# Editing a nanobody against a Veillonella phage replisome organiser domain

A surface rich in carboxylates is an awkward thing to bind: its charged groups are comfortable in water, and a partner must replace the hydrogen bonds it displaces while covering the scattered hydrophobic side chains. That is the problem posed by this site on the phage replisome organiser N-terminal domain-containing protein from Veillonella.

Target: MSVLCEDDVIREQAVEKCNQLTQAGEKCNFTIIHNQMRKAKGLPPIYDDNVIDDTKEKELTKDDKQAYFWWKFKHDFFDDIGIKRLSKLTNGDTLILLYVKLINLSLKRNGYICYEGTGIDLIEELSLHLDRDIEECRELIEKSEKYNLVTLTDNNETIYINSFNTYTGVDDAKTRMRNSRERNKQQKAF

Starting nanobody: QVQLQESGGGLVQAGGSLRLSCTTSGRTLSLYPLSWFRQAPGEEREFVGAIISSGGKTYYADSVKGRFTISRDNAKNTFYLQMNSLKTEDTAVYYCAASLSSKSMYEAGGSAYWGQGTQVTVSS

Modelled complex:
Amino acid sequence: MSVLCEDDVIREQAVEKCNQLTQAGEKCNFTIIHNQMRKAKGLPPIYDDNVIDDTKEKELTKDDKQAYFWWKFKHDFFDDIGIKRLSKLTNGDTLILLYVKLINLSLKRNGYICYEGTGIDLIEELSLHLDRDIEECRELIEKSEKYNLVTLTDNNETIYINSFNTYTGVDDAKTRMRNSRERNKQQKAF
Amino acid sequence: QVQLQESGGGLVQAGGSLRLSCTTSGRTLSLYPLSWFRQAPGEEREFVGAIISSGGKTYYADSVKGRFTISRDNAKNTFYLQMNSLKTEDTAVYYCAASLSSKSMYEAGGSAYWGQGTQVTVSS
């Protein structure tokens, strides 16, 4: 199991601790608490202790705590050059369907798909999740990375969906806030 | 299209050390389990050890455990076998291989791609 995927349980515990402190009117430094809990499990810290500024308090943002249950299938999904490149492969329609399943898998971890240890490696585990041959899953990940749809990290034990913020609407929220600020300026202008 | 190339073989005295390298060309094998096998003349090919695609877990035959170390560098498409405390019975042609799955990485018949082999000779 990758260090990041073992971290899912620890991260949830750290979030819960910060929520408890916040409800009690105390501030929490999520990074410090998270690293302390990792140390208690015998794991290396995610952040170097020398870089952590423990004089600053960091409250959890919505993005730090959020799990998604759905995503926006926008009208321009197939205009993405990476999707177009997948579609040109011999099994492109299948690979696009499997990529959509990868998006679904990433929702519970904010765009990440982690090796959880149910197979010997990530690709074998995906074969089980996607109900596909190991070679198809390997091709899916290789082509998706090549076409910049995903990024592999943690020695190929973690997949990030590069357009996750687009699919979940985080980018749209930033645009709506900018537009609201512009409307407020116009209303104040006489 | 995929070619594996071993290097680093040679003659070494018993008790010595040797490091084998395996490089790939044409296609990266970063998502494959990788294995080392060896074959002495007149004998069947023997599993030596394997490493999963992430590099986080390694497996060794009992005969080499504690003496051999396997590692991989996916950025360089390179796979290594560090052999320490070599014995005369380690003399063999060593092969790197890419396995189709983790279940098949222990058996020669489960490998998709093979190198041509490199000779390791351990003298007493």

All structures and binding outcomes here are computed, and none has been measured. Numbering is sequential along each chain, with no antibody scheme. Every edit is made in the binder, on the best version so far, the working design.

## Isoleucine 52 to glutamate, serine 53 to arginine

In CDR2, Ile52 rests on target Ile120, while Ser53 grazes target Asp121, Asn155 and Asn156. The edits make predicted binding far worse. No reliable complex emerges, perhaps because a carboxylate is a poor partner for Ile120.

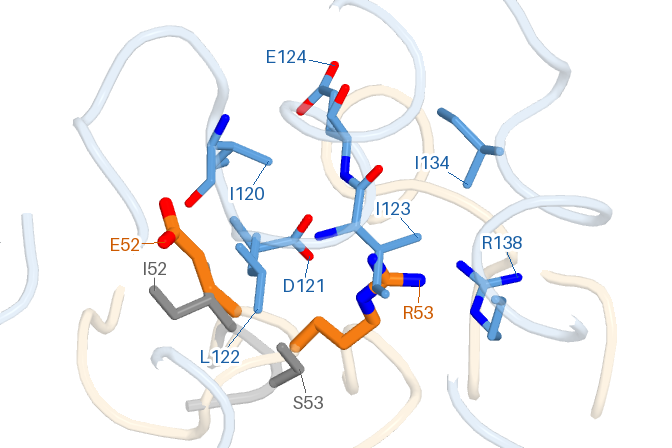
Glutamate 52 and arginine 53 overlaid on the earlier pose near target Ile120 and Asp121, with old side chains gray, new ones orange and target residues blue. Only one of the repeated predictions is pictured each time, with dashes for its possible hydrogen bonds; some don't hold up in repeat predictions, and the text doesn't count them.

## Proline 33 to asparagine, lysine 57 to arginine

Pro33 in CDR1 brushes target Asp121 and Arg138; Lys57 in CDR2 has no steady partner. The computed result is neutral, and the working design stays. The mutant docks differently, with Asn33 grazing target Asn155 and Asn156 and Arg57 still unengaged.

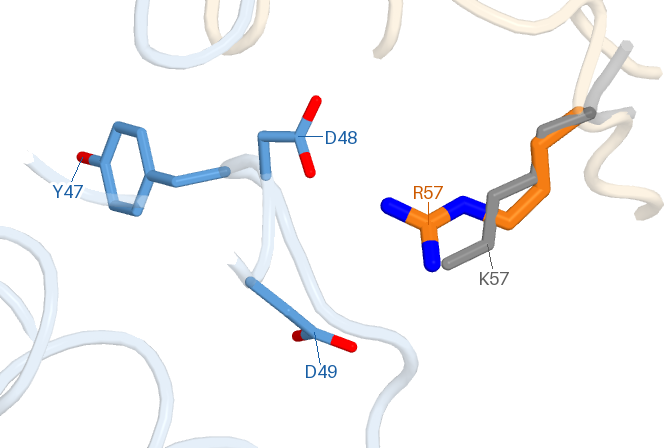
Lysine 57 to arginine near target Tyr47, Asp48 and Asp49, with the old binder overlaid on the new pose.

## Arginine 27 to histidine, threonine 28 to histidine

In CDR1, Arg27 forms a salt bridge with target Glu142, which Thr28 just reaches. Predicted affinity declines from the working design, and the placement becomes uncertain. Histidine, being mostly neutral, probably cannot replace that charge pair.

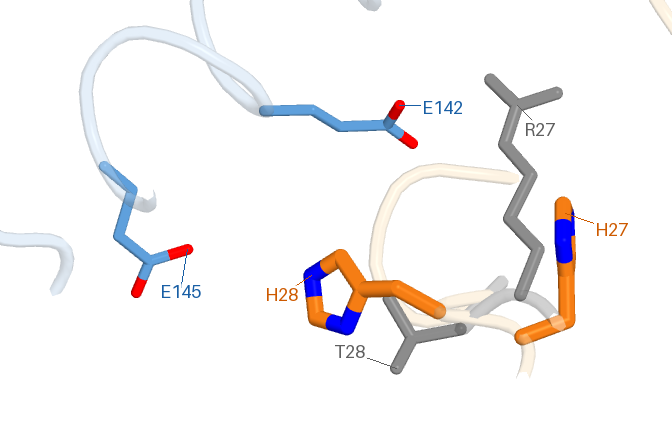
Histidines 27 and 28 beside target Glu142 and Glu145.

## Leucine 31 to isoleucine, proline 33 to aspartate

Leu31 in CDR1 nestles among target Ile123, Arg138, Ile141, Glu142 and Asn156, its backbone bonding to Arg138; Pro33 makes only glancing contact. The pair sharply reduces modelled binding, leaving no convincing pose. Isoleucine's branching may fit badly, or target Asp121 may repel the aspartate.

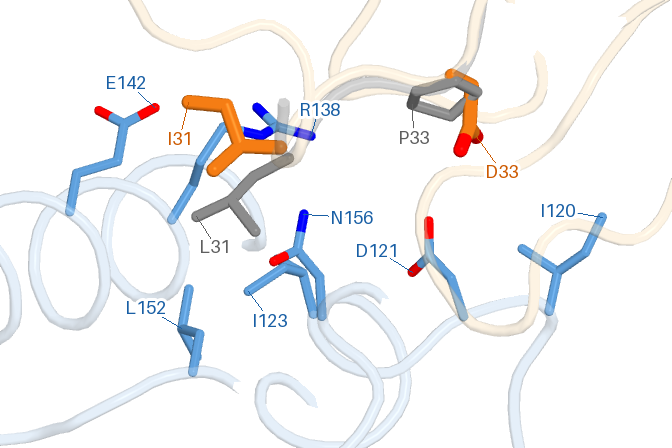
Isoleucine 31 and aspartate 33 overlaid on the earlier pose near target Asp121, Ile123 and Arg138.

## Serine 30 to glycine, serine 102 to arginine

The Ser30 backbone in CDR1 bonds to target Asn156. In CDR3, Ser102 lies against target Ile120 and hydrogen-bonds to Glu124. This mutant is expected to grip far less tightly. It cannot be placed reliably; arginine may be too bulky here despite the nearby acid, or glycine may loosen CDR1.

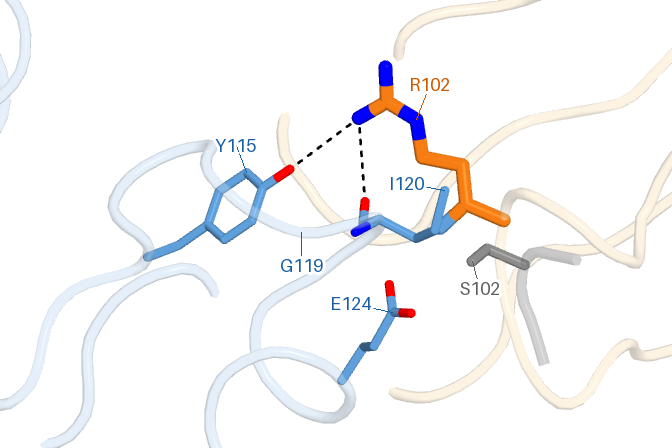
Serine 102 to arginine near target Ile120 and Glu124.

## Serine 54 to isoleucine, serine 102 to asparagine

Ser54 in CDR2 touches target Asn155 and hydrogen-bonds to Glu157, while Ser102 bonds to target Glu124. Against the working design, the mutant is predicted to bind much more weakly. Its geometry is unresolved, but losing the hydroxyl at 54 and crowding 102 are both plausible costs.

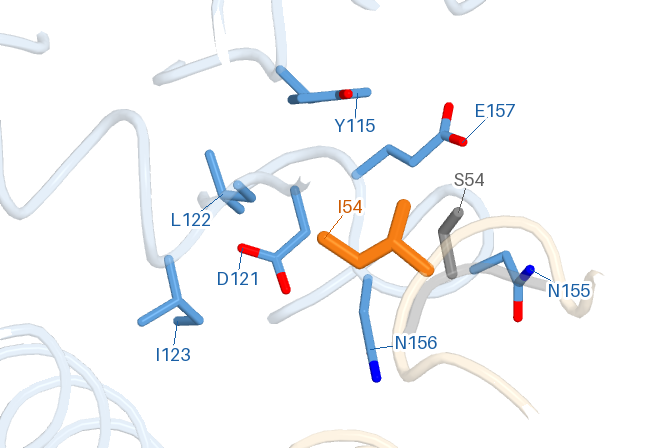
Serine 54 to isoleucine near target Asn155 and Glu157.

## Leucine 31 to aspartate, serine 101 to glycine

Leu31 covers target Ile123 and Ile141, whereas Ser101 in CDR3 only skims target Ile134. These edits make modelled binding far worse, with no dependable pose. Putting a charge against hydrophobic side chains, next to target Glu142, seems the likelier culprit.

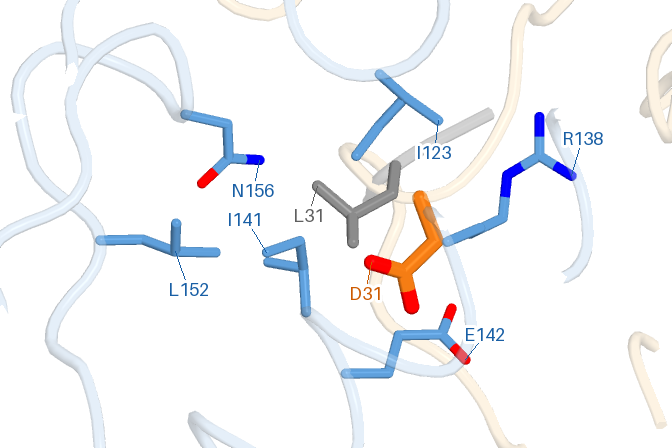
Leucine 31 to aspartate overlaid on the earlier pose among target Ile123, Ile141 and Glu142.

## Serine 54 to threonine, leucine 100 to isoleucine

Ser54 meets target Asn155 and Glu157, and the Leu100 backbone in CDR3 bonds to target Arg138. The prediction is an improvement, and this becomes the working design.

Thr54 sits against target Tyr115, Asp121 and Glu157 and hydrogen-bonds to the Leu122 and Asn156 backbones. Ile100 keeps the backbone bond and adds contact with target Glu135. Binder Thr28, Ser53 and Gly55 engage target Glu142, Asn156 and Asn155 respectively, although Leu31 leaves Asn156. Threonine plausibly adds packing while keeping a hydroxyl, but either edit could be responsible.

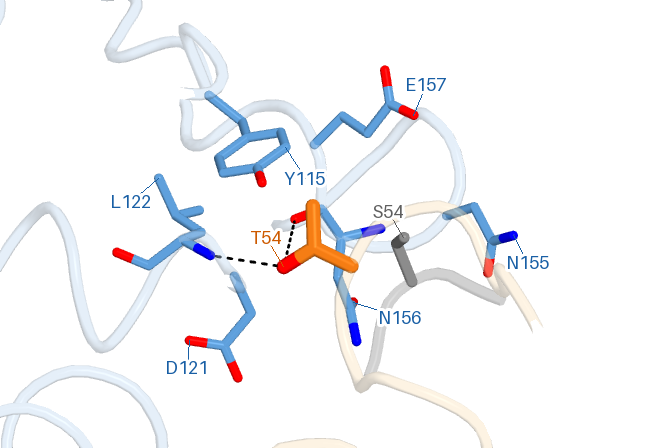
Serine 54 to threonine among target Tyr115, Leu122, Asn156 and Glu157.

## Tyrosine 32 to leucine, isoleucine 100 to leucine

Tyr32 in CDR1 leans on target Arg138, and Ile100 contacts target Glu135 and Arg138. Computed affinity falls steeply, and no trustworthy complex forms. Leucine may be a poor substitute for a flat ring against arginine, and the reversion at 100 may also cost packing.

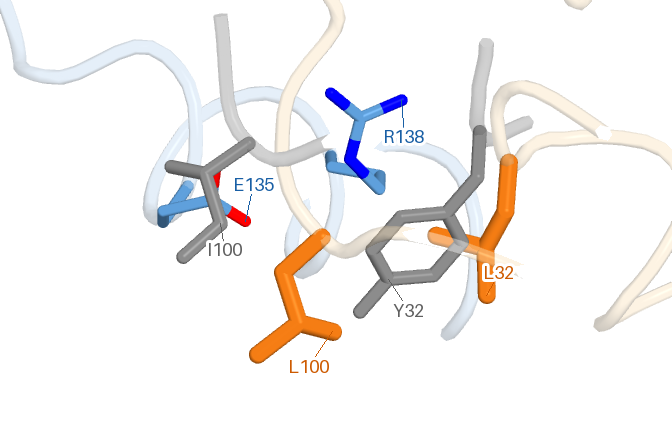
Leucines 32 and 100 near target Glu135 and Arg138.

## Serine 101, serine 104 and glycine 109, each to aspartate

Of these CDR3 residues, only Ser101 reaches the target, lightly, at Ile134. The edits boost predicted binding, and all are carried forward. The aspartates add no contacts themselves; binder Ser102 gains a hydrogen bond to target Asp121, while Thr54 loses its bond to target Asn156. The contacts do not explain the gain.

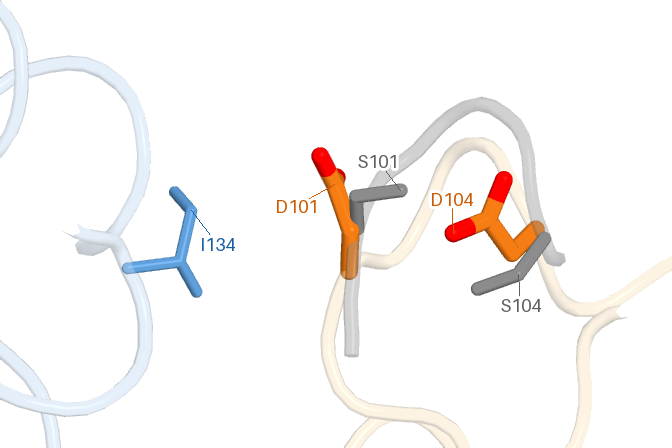
Aspartates 101 and 104 with target Ile134.

## Threonine 54 to isoleucine, serine 99 to threonine, serine 102 to asparagine

Thr54 bonds to the target's Leu122 backbone, Ser99 in CDR3 grazes target Arg138, and Ser102 contacts target Ile120 and Asp121. This form is predicted to grip much less tightly. Thr99 remains marginal and Asn102 adds a bond to target Glu124, while Ile54 keeps its packing but loses the backbone bond. That missing hydroxyl may outweigh the new contacts.

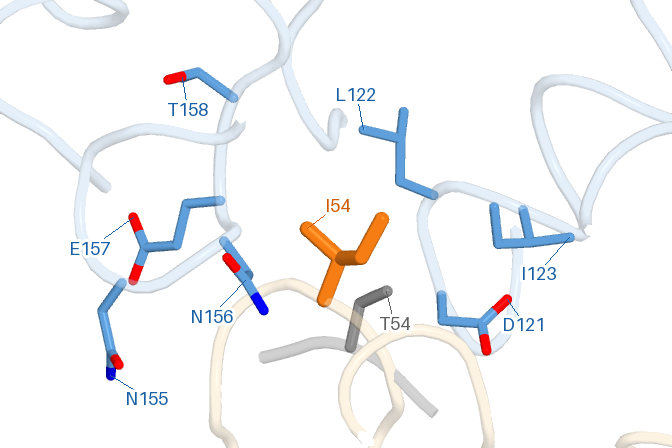
Threonine 54 to isoleucine near target Leu122, Ile123 and Asn156.

## Tyrosine 32 to glutamate, glycine 55 to tyrosine, isoleucine 100 to arginine

Tyr32 lies on target Arg138, Gly55 in CDR2 pairs backbones with target Asn155, and Ile100 covers target Ile134 and Glu135. The mutant's modelled binding is far weaker than the working design's. With no credible pose, I can only suspect crowding at 55 and lost packing at the other positions.

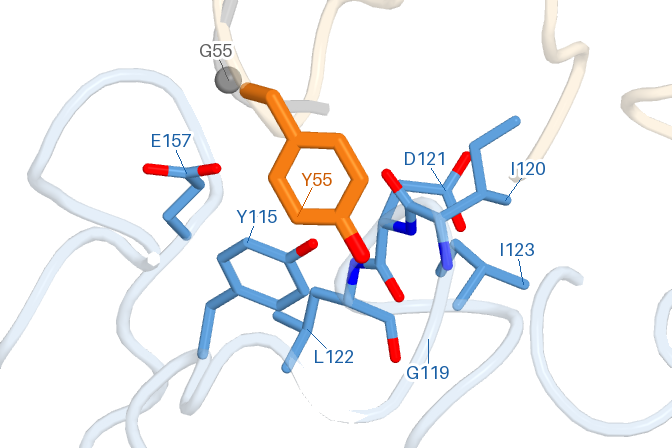
Glycine 55 to tyrosine overlaid on the earlier pose near target Tyr115, Leu122 and Glu157.

## Serine 53 to glycine, threonine 54 to serine

Ser53 hydrogen-bonds to target Asp121, and Thr54 fits against target Leu122, Ile123 and Asn156. Trimming both makes predicted binding far worse. Gly53 loses the Asp121 bond; Ser54 still bonds to the Leu122 backbone but packs only against Asn156. The lost hydroxyl and methyl may both matter.

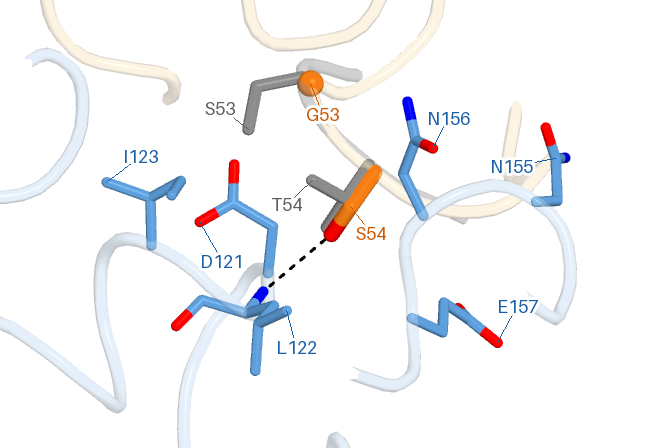
Glycine 53 and serine 54 beside target Asp121, Leu122 and Ile123.

## Tyrosine 32 to phenylalanine, serine 53 to aspartate

Tyr32 rests against target Arg138, and Ser53 bonds to target Asp121. The computed result is a large setback, without a settled pose. Repulsion between the new aspartate and Asp121 is a likely cause, though the tyrosine hydroxyl may count too.

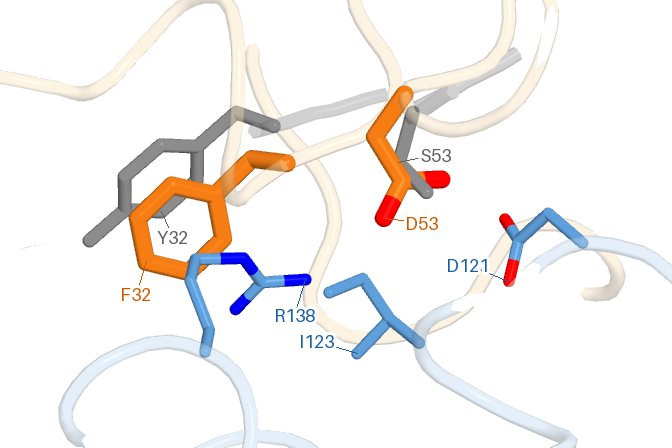
Phenylalanine 32 and aspartate 53 overlaid on the earlier pose near target Asp121 and Arg138.

## Glycine 56 to leucine, serine 99 to threonine

Gly56 in CDR2 skims target Asn155, as Ser99 does target Arg138. Predicted affinity drops far below that of the working design. Both new side chains stay peripheral. Despite gains at target Glu124 and Glu135, binder Thr54 and Gly55 lose their bonds to the target's Leu122 and Asn155 backbones, suggesting that the turn needs glycine's flexibility.

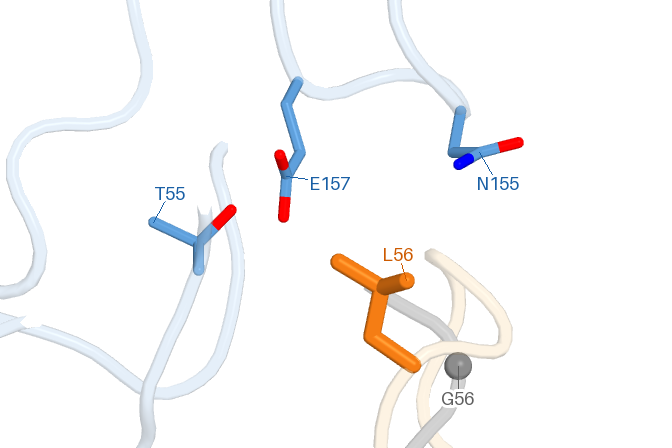
Glycine 56 to leucine near target Asn155 and Glu157, with the old binder overlaid on the new pose.

## Tyrosine 32 to aspartate, isoleucine 52 to leucine, serine 53 to tyrosine

Tyr32 contacts target Arg138, Ile52 covers target Ile120 and Asp121, and Ser53 bonds to that aspartate. The combination greatly reduces expected binding. No reliable placement is found, possibly because a ring is lost at 32 and another overfills position 53.

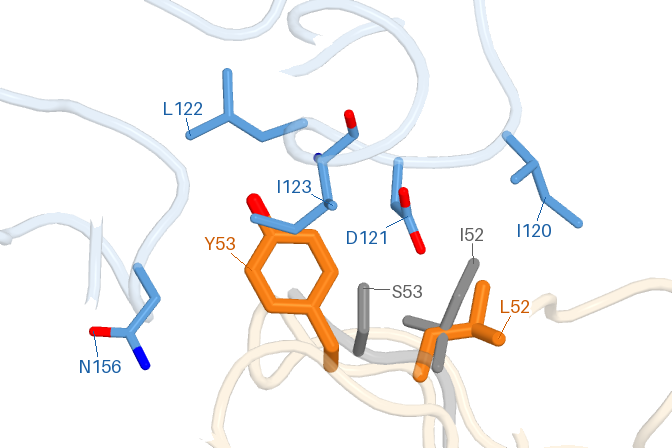
Leucine 52 and tyrosine 53 overlaid on the earlier pose near target Ile120, Asp121 and Asn156.

## Serine 99 to arginine, serine 102 to glycine

Ser99 scarcely reaches target Arg138; Ser102 sits on target Ile120 and bonds to Asp121. This mutant is predicted to grip more tightly and becomes the working design. Arg99 and Gly102 only brush the target, but Thr54 regains its bond to the target's Asn156 backbone. The loops may settle better, though the edited residues' own contacts offer no explanation.

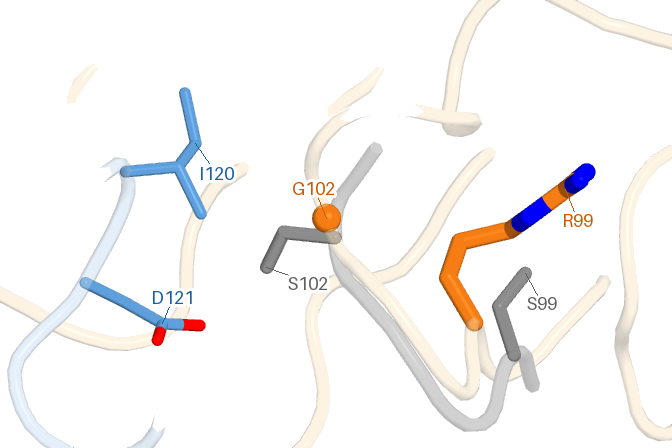
Arginine 99 and glycine 102 with target Ile120 and Asp121.

## Isoleucine 52 to leucine, glycine 102 to glutamate, tyrosine 113 to glycine

Ile52 presses on target Ile120, which Gly102 grazes, and Tyr113 in CDR3 brushes target Glu135. Beside the working design, the mutant's computed binding is far weaker. Glu102 now lies against Ile120 as Leu52 withdraws. Binder Tyr32 loses a hydrogen bond to target Glu135, and Lys103 its salt bridge to target Glu124, perhaps disturbed by the added carboxylate.

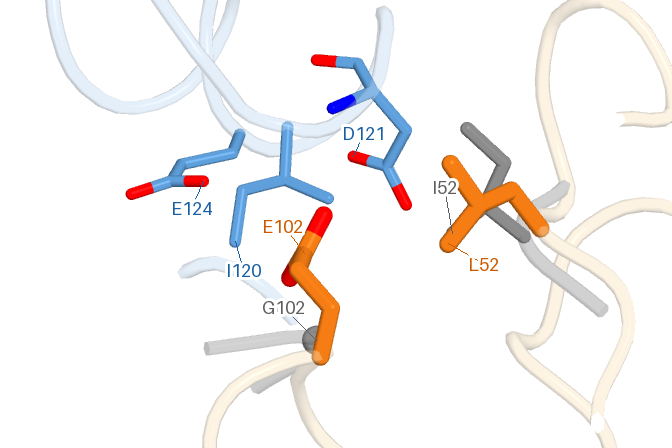
Leucine 52 and glutamate 102 near target Ile120, Asp121 and Glu124.

## The resulting design

The best design carries serine 54 to threonine, serine 99 to arginine, leucine 100 to isoleucine, serine 102 to glycine, and the aspartates at 101, 104 and 109. It is predicted to bind far better than the start, with a confidently modelled interface.

Final nanobody: QVQLQESGGGLVQAGGSLRLSCTTSGRTLSLYPLSWFRQAPGEEREFVGAIISTGGKTYYADSVKGRFTISRDNAKNTFYLQMNSLKTEDTAVYYCAARIDGKDMYEADGSAYWGQGTQVTVSS

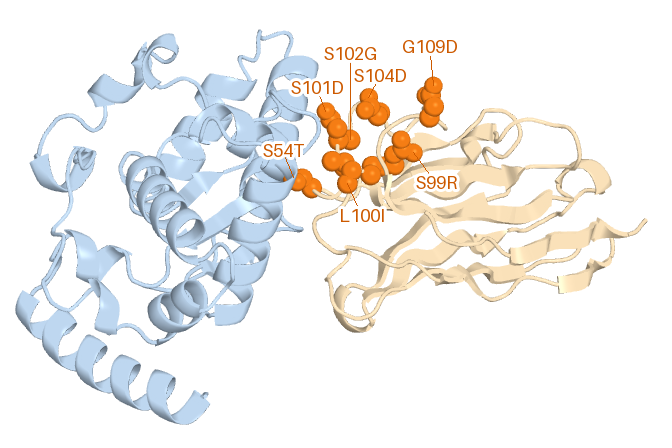
The final complex, with the target pale blue, the binder pale orange and side chains that differ from the start as orange spheres.

## What this target wants

Every mutant combines edits, so preferences at single positions are inferences. In CDR1, the predictions favor a positive charge at 27 for target Glu142, leucine at 31 against target Ile123 and Ile141, and tyrosine at 32 for target Arg138 and Glu135.

In CDR2 they favor isoleucine at 52 on target Ile120, a small hydroxyl at 53 for target Asp121, threonine at 54 to pack and bond to the target backbone, and glycines at 55 and 56. In CDR3 they favor isoleucine at 100 against target Glu135, a very small residue at 102, and lysine at 103 for target Glu124.

Added charge is accommodated at the CDR3 margins, at 99, 101, 104 and 109. The predictions argue against acids at 31, 32, 52 and 53, extra bulk in the CDR2 turn or at 102, and giving up the hydroxyl at 54.